# Side-chain replacements in an antibody Fv designed against bacterial Killer protein

The target is Killer protein from bacteria, possibly a single domain of it: MIKSFKHKGLRKFFETGSVSGIQPGHKQKLRIRLIALDTATCIEDMNTPGWRLHSLKGDRQGLWAIDVNRNWRIVFEFKDGNAYIVDYEDYH

The starting Fv, numbered sequentially along each chain, is: VH: QVQLVQSGAEVKKPGASVKVSCKASGYTITDYLLHWVRQAPGQGLEWMGRIEPENGETKYAPRLQDRVTMTRDTSTSTVYMELSSLRSEDTAVYYCARSDRFVLGYWGQGTTVTVSS VL: DVVMTQSPLSLPVTLGQPASISCKSSQSLLFENGETFYNWFQQRPGQSPRRLIYWDSRLDSGVPDRFSGSGSGTDFTLKISRVEAEDVGVYYCMQDFQDPPTFGQGTRLEIK

Predicted structure:
Amino acid sequence: MIKSFKHKGLRKFFETGSVSGIQPGHKQKLRIRLIALDTATCIEDMNTPGWRLHSLKGDRQGLWAIDVNRNWRIVFEFKDGNAYIVDYEDYH
Amino acid sequence: QVQLVQSGAEVKKPGASVKVSCKASGYTITDYLLHWVRQAPGQGLEWMGRIEPENGETKYAPRLQDRVTMTRDTSTSTVYMELSSLRSEDTAVYYCARSDRFVLGYWGQGTTVTVSS
Amino acid sequence: DVVMTQSPLSLPVTLGQPASISCKSSQSLLFENGETFYNWFQQRPGQSPRRLIYWDSRLDSGVPDRFSGSGSGTDFTLKISRVEAEDVGVYYCMQDFQDPPTFGQGTRLEIK
Repeated sequence: MIKSFKHKGLRKFFETGSVSGIQPGHKQKLRIRLIALDTATCIEDMNTPGWRLHSLKGDRQGLWAIDVNRNWRIVFEFKDGNAYIVDYEDYH
Repeated sequence: QVQLVQSGAEVKKPGASVKVSCKASGYTITDYLLHWVRQAPGQGLEWMGRIEPENGETKYAPRLQDRVTMTRDTSTSTVYMELSSLRSEDTAVYYCARSDRFVLGYWGQGTTVTVSS
Repeated sequence: DVVMTQSPLSLPVTLGQPASISCKSSQSLLFENGETFYNWFQQRPGQSPRRLIYWDSRLDSGVPDRFSGSGSGTDFTLKISRVEAEDVGVYYCMQDFQDPPTFGQGTRLEIK
């Protein structure tokens, strides 16, 4: 289950369906990734082809990332079937 | 707790308009999408549209888009649905419903609109 | 639009017996990760609809665990393991992945 968000717009989208805090063109991709993350019981449940699940390094060690598209990703901590500090960022 | 309280029953003649209100309490109205769903007597549920109360943006069912208008008044925590050019087929119970985790989670009590000559 | 088709439309059941309601979508509701999105609502006599199940099989708060949802792609099922008197009402499946959101025509559950 998702227990916390870092990104307020992503939290609003997940809880309410409002796209005002996200890029509207990402709506479908964010929706499926968030539902999958809330449903996941282990990190391997997020290993969908094309999502490029990987762990982050250095100052961000302990975090996971999946792609939304070529430029955007969801970043999260995953522990004991729960997701924390879920964030949504432009990376490049 | 979350509550959606709708305006009372209406009786209208064909060709008139009706405006149904939905007053929200127990949460901040601008945070959540609000939907309207209707149910004709003895029939199933039909989605009419939704409004984002923060900015007033709407999406309407294609069958109704020429006749339905959804508005809000954030100062009174109220959303409105107006249906014009009423026909006997518009006789129904009209529900407002708030989204929760992408799905209609909380429903108003319903407003009966009767369209008769 | 995605058409949601329920069967049966009328379901008389003896108290304490199981009940099963089918829903079929006109298009696959399957996402790229193998998940399917559909929901179930209950409408008791004289009441507003109530969310029972969302995102395939997630029980809403306060819904008894004798209710369950399952399905894939185009075929979905609501099950009640032991029908109680309070379960009388109409049950709707619903998809909200593609606009416009659409409901099945409803299944009336009655105690015989």

All structures and outcomes described here are computed predictions rather than measurements, and real binding may differ.

## Heavy Ser99Thr and light Trp55Arg

Combining heavy Ser99Thr with light Trp55Arg gives far lower predicted affinity than the starting design, which serves as the reference. Originally, heavy Ser99 hydrogen-bonds to the backbone of target Thr16, and light Trp55 lies against target Phe14, Ile35 and Asp38. The mutant cannot be placed reliably, so its contacts are unknown. A charge on this largely hydrophobic patch may be costly, although either replacement could be responsible.

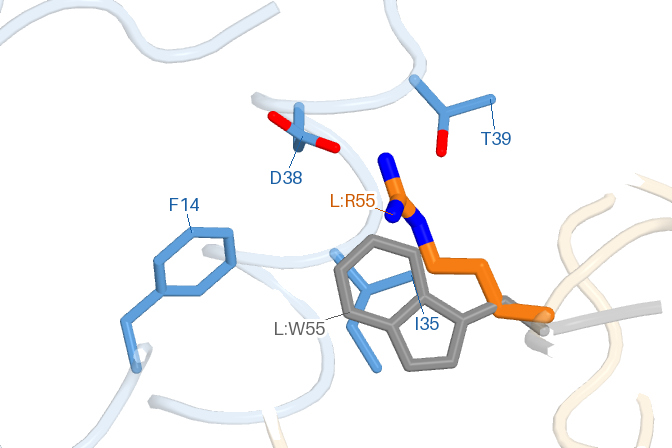
Light Trp55Arg is overlaid on the reference pose near target Phe14, Ile35, Asp38 and Thr39, with the old side chain gray, the new one orange and target residues blue. Only one of the repeated predictions is pictured each time, with dashes for its possible hydrogen bonds; only those that persist from model to model count as bonds in the text.

## Light Glu32Phe

Light Glu32Phe weakens predicted binding. The glutamate forms a salt bridge with target Arg33 and both touches and hydrogen-bonds to target Trp51. Phenylalanine keeps only the packing against that tryptophan, suggesting that an aromatic contact cannot make up for the polar ones.

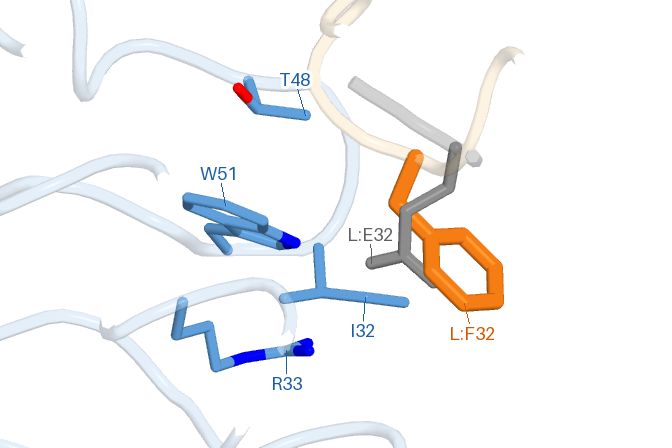
Light Glu32Phe is shown with target Ile32, Arg33, Thr48 and Trp51.

## Heavy Glu52Trp and Phe102Glu

With heavy Glu52Trp and Phe102Glu, predicted affinity is much lower. In the reference, heavy Glu52 hydrogen-bonds to target Ser18, while heavy Phe102, in CDR-H3, nestles among target Phe13, Phe14, Gly17, Arg31 and Ile35. No dependable binding mode emerges for the mutant. Burying a carboxylate and crowding a polar contact are both plausible causes.

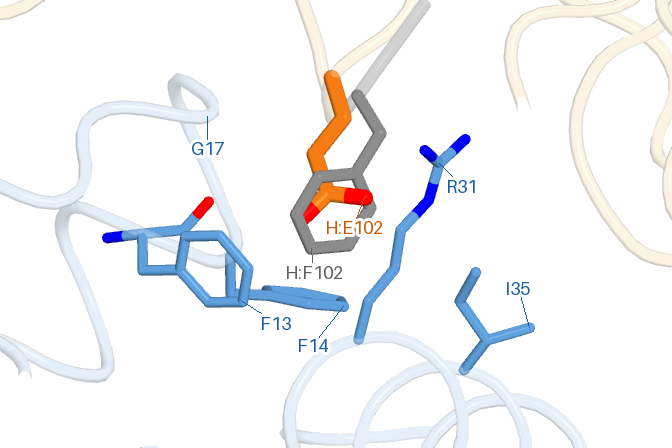
Heavy Phe102Glu is overlaid on the reference pose among target Phe13, Phe14, Gly17, Arg31 and Ile35.

## Heavy Ser99Gly and light Glu32Arg

The mutant carrying heavy Ser99Gly and light Glu32Arg has weaker predicted binding. Glycine gives up the hydrogen bond to target Thr16 and only grazes target Glu15, and the arginine finds no stable partner. Heavy Glu54 also loses its hydrogen bond to target Ser20. Repulsion from target Arg33, where there was a salt bridge, may contribute.

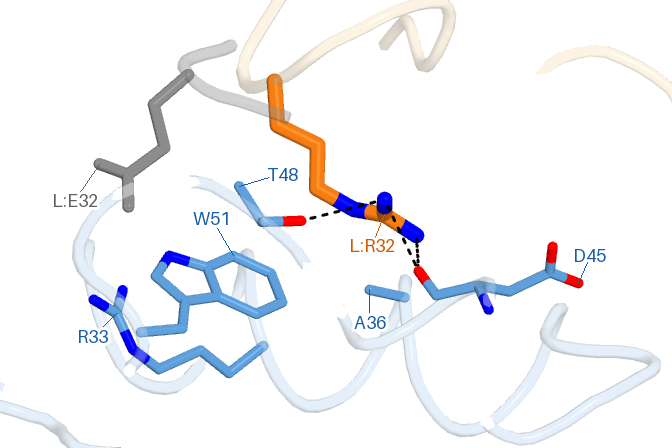
Light Glu32Arg appears with target Arg33, Ala36, Asp45, Thr48 and Trp51.

## Heavy Phe102Ile and light Glu32Lys

Pairing heavy Phe102Ile with light Glu32Lys sharply lowers predicted affinity. The modelled complex is too uncertain to show new contacts. Isoleucine may fill the site around target Phe13 and Phe14 less well than a ring, and lysine reverses the charge facing target Arg33, but the effects cannot be separated.

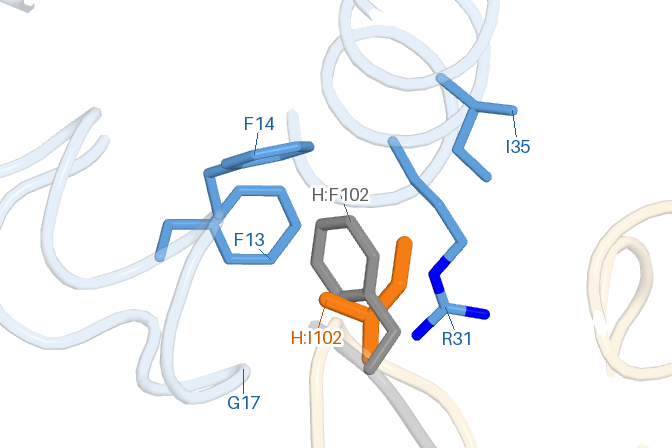
Heavy Phe102Ile is drawn with target Phe13, Phe14, Gly17, Arg31 and Ile35.

## Heavy Arg101His and light Glu35Val

Heavy Arg101His and light Glu35Val together make predicted binding much stronger, and this mutant becomes the reference. Histidine retains the main-chain hydrogen bond with target Glu15 and adds packing against target Phe14 and Glu15. Light Glu35 only brushes target Ile32, and the valine has no persistent contact here. The gain could reflect the fit of the compact ring, removal of a charge beside a hydrophobic surface, or both.

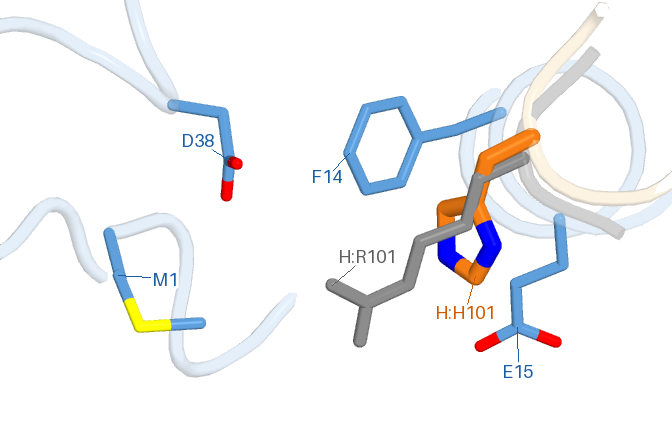
Heavy Arg101His is shown with target Met1, Phe14, Glu15 and Asp38.

## Heavy Asp31Ser and light Arg58His

When heavy Asp31Ser and light Arg58His are added, predicted affinity is lower. Serine preserves the backbone hydrogen bond to target Thr16 but loses the aspartate's salt bridge and packing with target Lys12. Light His58 trades a salt bridge with target Asp38 for a hydrogen bond and packing with target Thr39. Elsewhere, light Val35 reaches target Ile32, while heavy His101 stops packing against target Glu15. The new contacts apparently fall short of the lost charge pairs.

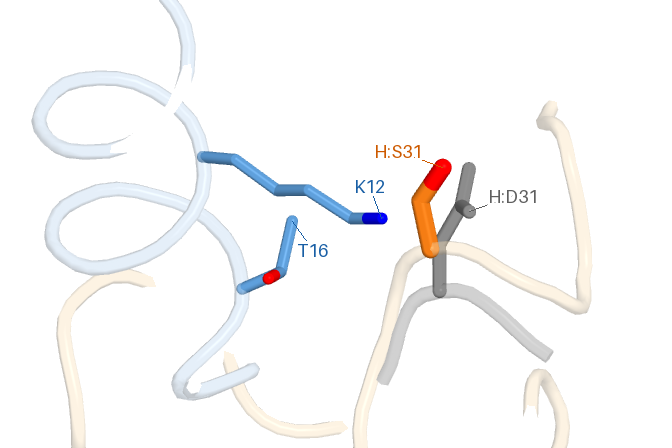
Heavy Asp31Ser appears beside target Lys12 and Thr16.

## Heavy Asp31Glu and His101Pro

Heavy Asp31Glu with His101Pro leaves predicted binding far weaker. The mutant has no trustworthy pose, so any explanation is tentative. Glutamate keeps the charge facing target Lys12 but is longer. Proline removes the ring lying against target Phe14 and constrains the backbone that bonds to target Glu15, which may distort CDR-H3.

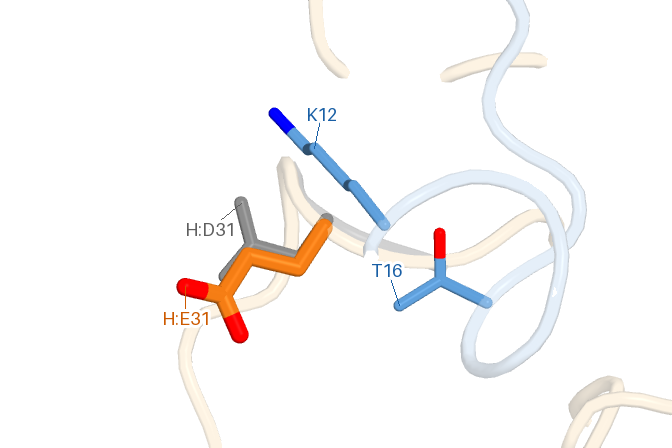
Heavy Asp31Glu is overlaid on the reference pose beside target Lys12 and Thr16.

## Light Trp55Val

On its own, light Trp55Val gives much lower predicted affinity. Tryptophan spans target Phe14, Ile35 and Asp38, whereas valine reaches only the isoleucine. Packing also disappears between heavy His101 and target Glu15, and light Glu32 takes over from light Asn33 against target Thr48. Hydrophobicity alone seems insufficient here, and the breadth of the indole ring probably matters.

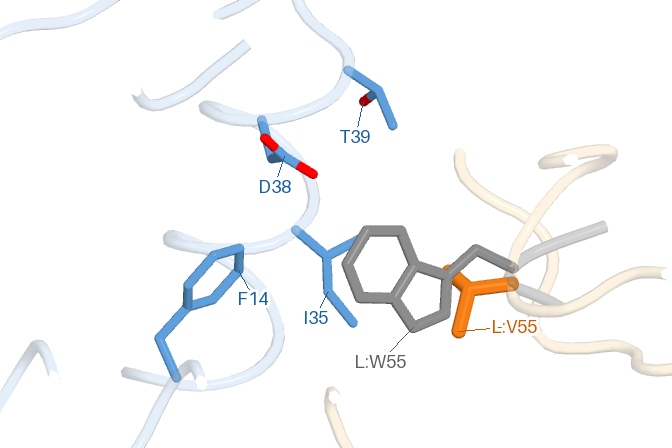
Light Trp55Val is drawn with target Phe14, Ile35, Asp38 and Thr39.

## Heavy Asp31Arg and Phe102Trp

For heavy Asp31Arg plus Phe102Trp, predicted binding is far weaker. Arginine loses the contacts with target Lys12 and Thr16 and sits near the similarly charged target Arg11. Tryptophan stays in the hydrophobic site, reaching target Leu34 and hydrogen-bonding to the backbone of target Phe13. However, heavy His101 loses its packing on target Phe14 and its bond to target Glu15, and heavy Glu54 its bond to target Ser20. Both repulsion and displacement by the larger ring may contribute.

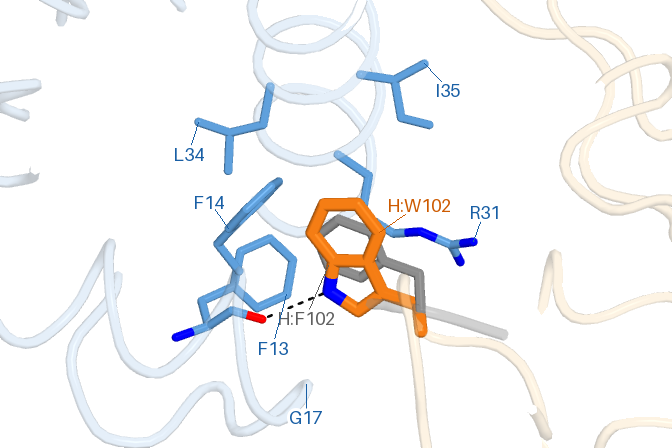
Heavy Phe102Trp is shown among target Phe13, Phe14, Gly17, Arg31, Leu34 and Ile35.

## Heavy Asp100Tyr

The single replacement heavy Asp100Tyr greatly lowers predicted affinity. Either side chain only skims target Glu15, so local contacts do not explain the result. Heavy Asp31 loses its salt bridge and packing with target Lys12, hinting at an indirect effect on loop placement.

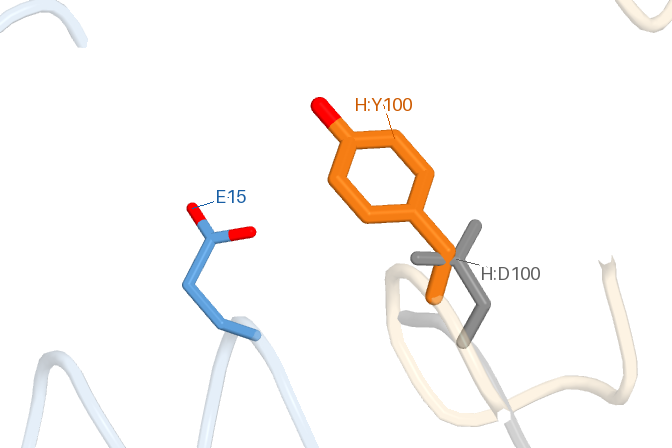
Heavy Asp100Tyr appears beside target Glu15.

## Light Glu32Ser and Asp96Tyr

Light Glu32Ser and Asp96Tyr yield much weaker predicted binding. Serine hydrogen-bonds to target Thr48 instead of engaging target Arg33 and Trp51. Tyrosine rests against target Arg31 and keeps the backbone hydrogen bond to it, but cannot form the salt bridge. Light Asn33 slips off target Thr48 and Trp51, while light Phe31 meets that tryptophan and heavy Leu33 gains a backbone bond to target Thr16. Removing the acidic partners of the target's arginines is a likely cost.

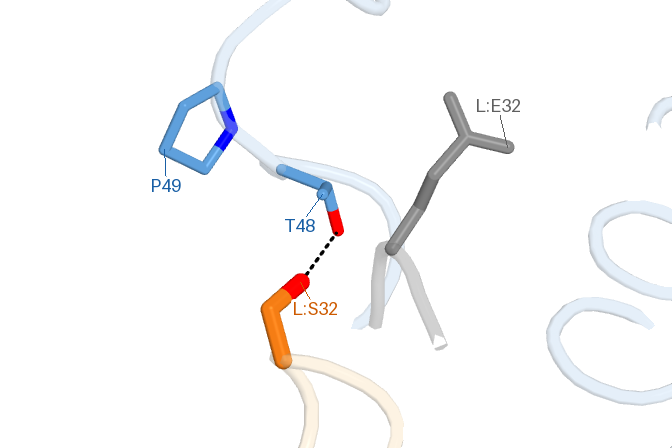
Light Glu32Ser is shown near target Thr48 and Pro49, with the reference binder overlaid on the mutant's pose.

## Heavy Glu52Asn and light Asp96Trp

With heavy Glu52Asn and light Asp96Trp, predicted affinity is far lower. Heavy Glu52 makes only glancing contact with target Ser18 and Val19 in this reference, and asparagine likewise just reaches the serine. Tryptophan retains the backbone bond to target Arg31 without the salt bridge. That loss is the clearest change, though its effect is not isolated.

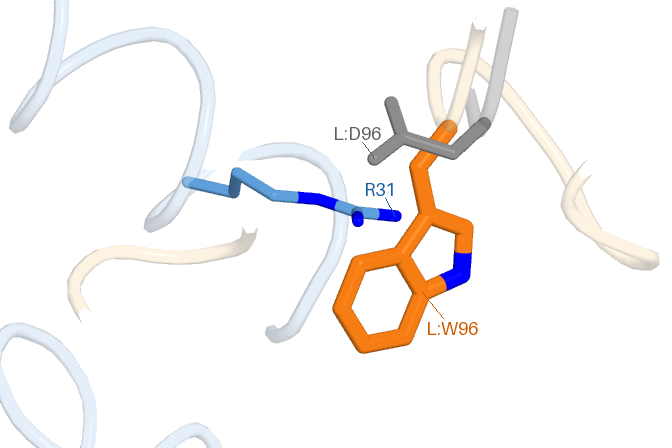
Light Asp96Trp is drawn beside target Arg31.

## Heavy Ser99Glu

Heavy Ser99Glu gives higher predicted affinity and is carried into the reference. The serine's hydrogen bond to target Thr16 disappears, and glutamate only lightly touches target Glu15, Thr16 and Gly17. Heavy Leu33 gains a main-chain hydrogen bond with that threonine, while heavy Asp31 loses packing against target Lys12. The benefit may come from resettling of the loops, since the glutamate's own contacts do not account for it.

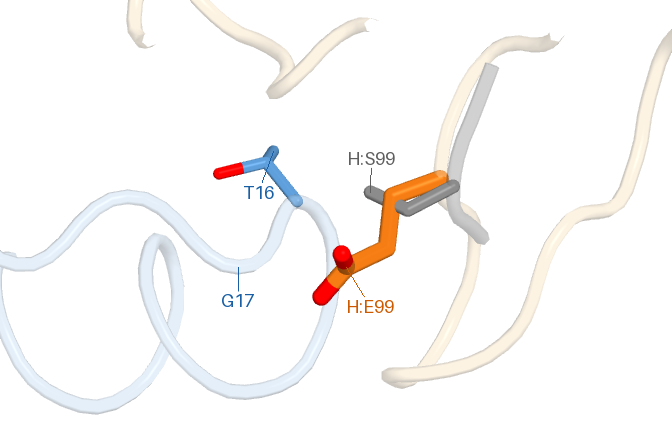
Heavy Ser99Glu appears with target Thr16 and Gly17.

## Light Phe31Gln and Phe97Leu

Introducing light Phe31Gln and Phe97Leu makes predicted binding stronger, and both join the reference. Light Phe31 has no lasting contact at this stage, whereas glutamine lies against target Ile32. Leucine loses a backbone hydrogen bond to target Gln28 and only grazes it and target Arg31. Nearby, light Asn33 gains packing against target Ala36 and hydrogen bonds to target Thr48 and the backbone of target Asp45. CDR-L1 seems better seated, through either replacement or both.

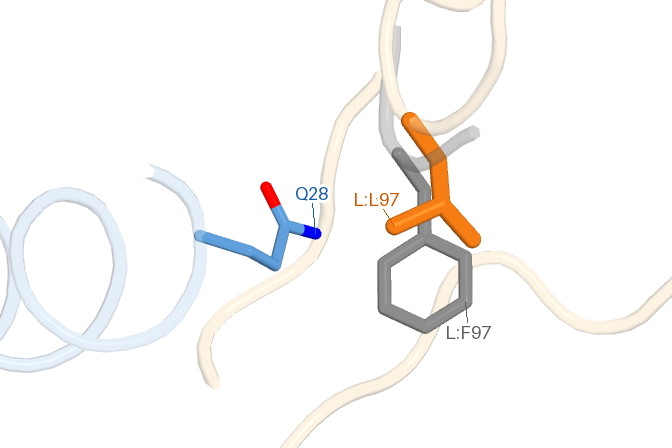
Light Phe97Leu is shown beside target Gln28.

## Heavy Glu99Leu and Phe102Asp

The heavy Glu99Leu and Phe102Asp mutant has much lower predicted affinity. Leucine packs against target Thr16. Aspartate forms a salt bridge with target Arg31 but abandons target Phe13, Phe14 and Ile35. The new charge pair probably cannot compensate for the lost hydrophobic burial.

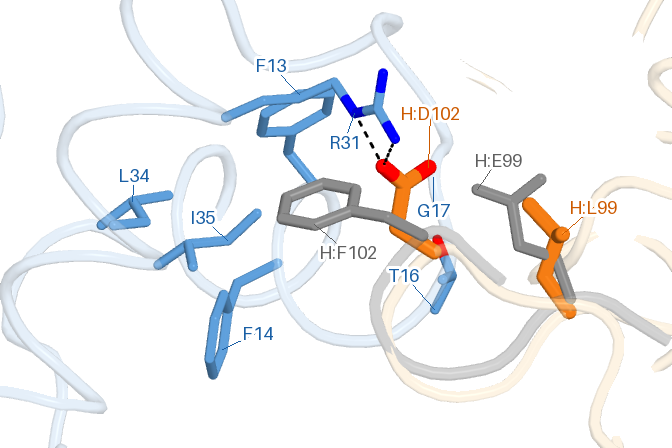
Heavy Phe102Asp and Glu99Leu are drawn with target Phe13, Phe14, Thr16, Gly17, Arg31, Leu34 and Ile35.

## Heavy Glu54Thr and light Glu32Thr

After heavy Glu54Thr and light Glu32Thr, predicted binding is far weaker. The salt bridges to target Lys12 and Arg33 both vanish: heavy Thr54 scarcely reaches the lysine, and light Thr32 holds no stable contact, even with target Trp51. Light Asn33 loses its bonds to target Asp45 and Thr48, and light Val35 leaves target Ile32, although light Leu97 gains a backbone bond to target Gln28. Threonine appears to lack the reach and charge that suit these sites.

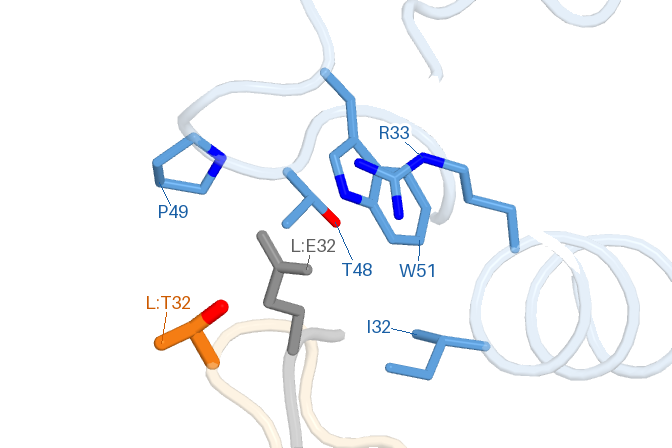
Light Glu32Thr appears with target Ile32, Arg33, Thr48, Pro49 and Trp51.

## Heavy Ser99Glu and Arg101His with light Phe31Gln, Glu35Val and Phe97Leu

The best design overall combines heavy Ser99Glu and Arg101His with light Phe31Gln, Glu35Val and Phe97Leu. Its predicted affinity is far higher than that of the starting Fv, and its interface is modelled with confidence.

Its sequence is: VH: QVQLVQSGAEVKKPGASVKVSCKASGYTITDYLLHWVRQAPGQGLEWMGRIEPENGETKYAPRLQDRVTMTRDTSTSTVYMELSSLRSEDTAVYYCAREDHFVLGYWGQGTTVTVSS VL: DVVMTQSPLSLPVTLGQPASISCKSSQSLLQENGVTFYNWFQQRPGQSPRRLIYWDSRLDSGVPDRFSGSGSGTDFTLKISRVEAEDVGVYYCMQDLQDPPTFGQGTRLEIK

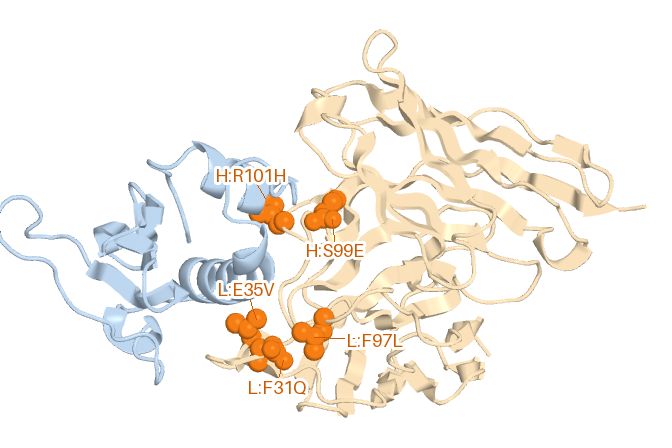
The final complex is shown with the target pale blue, the binder pale orange and side chains that differ from the start as orange spheres.

The predictions favor an aromatic core over target Phe13, Phe14 and Ile35, supplied by heavy Phe102 and light Trp55, with heavy His101 alongside and bonded to the backbone of target Glu15. Of these, only light Trp55 is tested in isolation. They also favor close seating of the loops, with light Gln31, Val35 and Phe37 covering target Ile32, light Asn33 bonding to target Asp45 and Thr48, and heavy Glu99 apparently helping indirectly.

Around the core, the preference is for complementary charges: light Glu32 for target Arg33, heavy Glu54 for target Lys12, and light Arg58 for target Asp38. Heavy Asp31 and light Asp96 also seem worth keeping, though they show only backbone hydrogen bonds in the final model. Except at light Glu32, the evidence for these charges comes from paired replacements.

The predictions argue against shrinking or charging the aromatic core, neutralizing or reversing the surrounding charge pairs, and putting tyrosine at heavy position 100. With less certainty, they also disfavor proline at heavy position 101 and a larger ring at heavy position 102.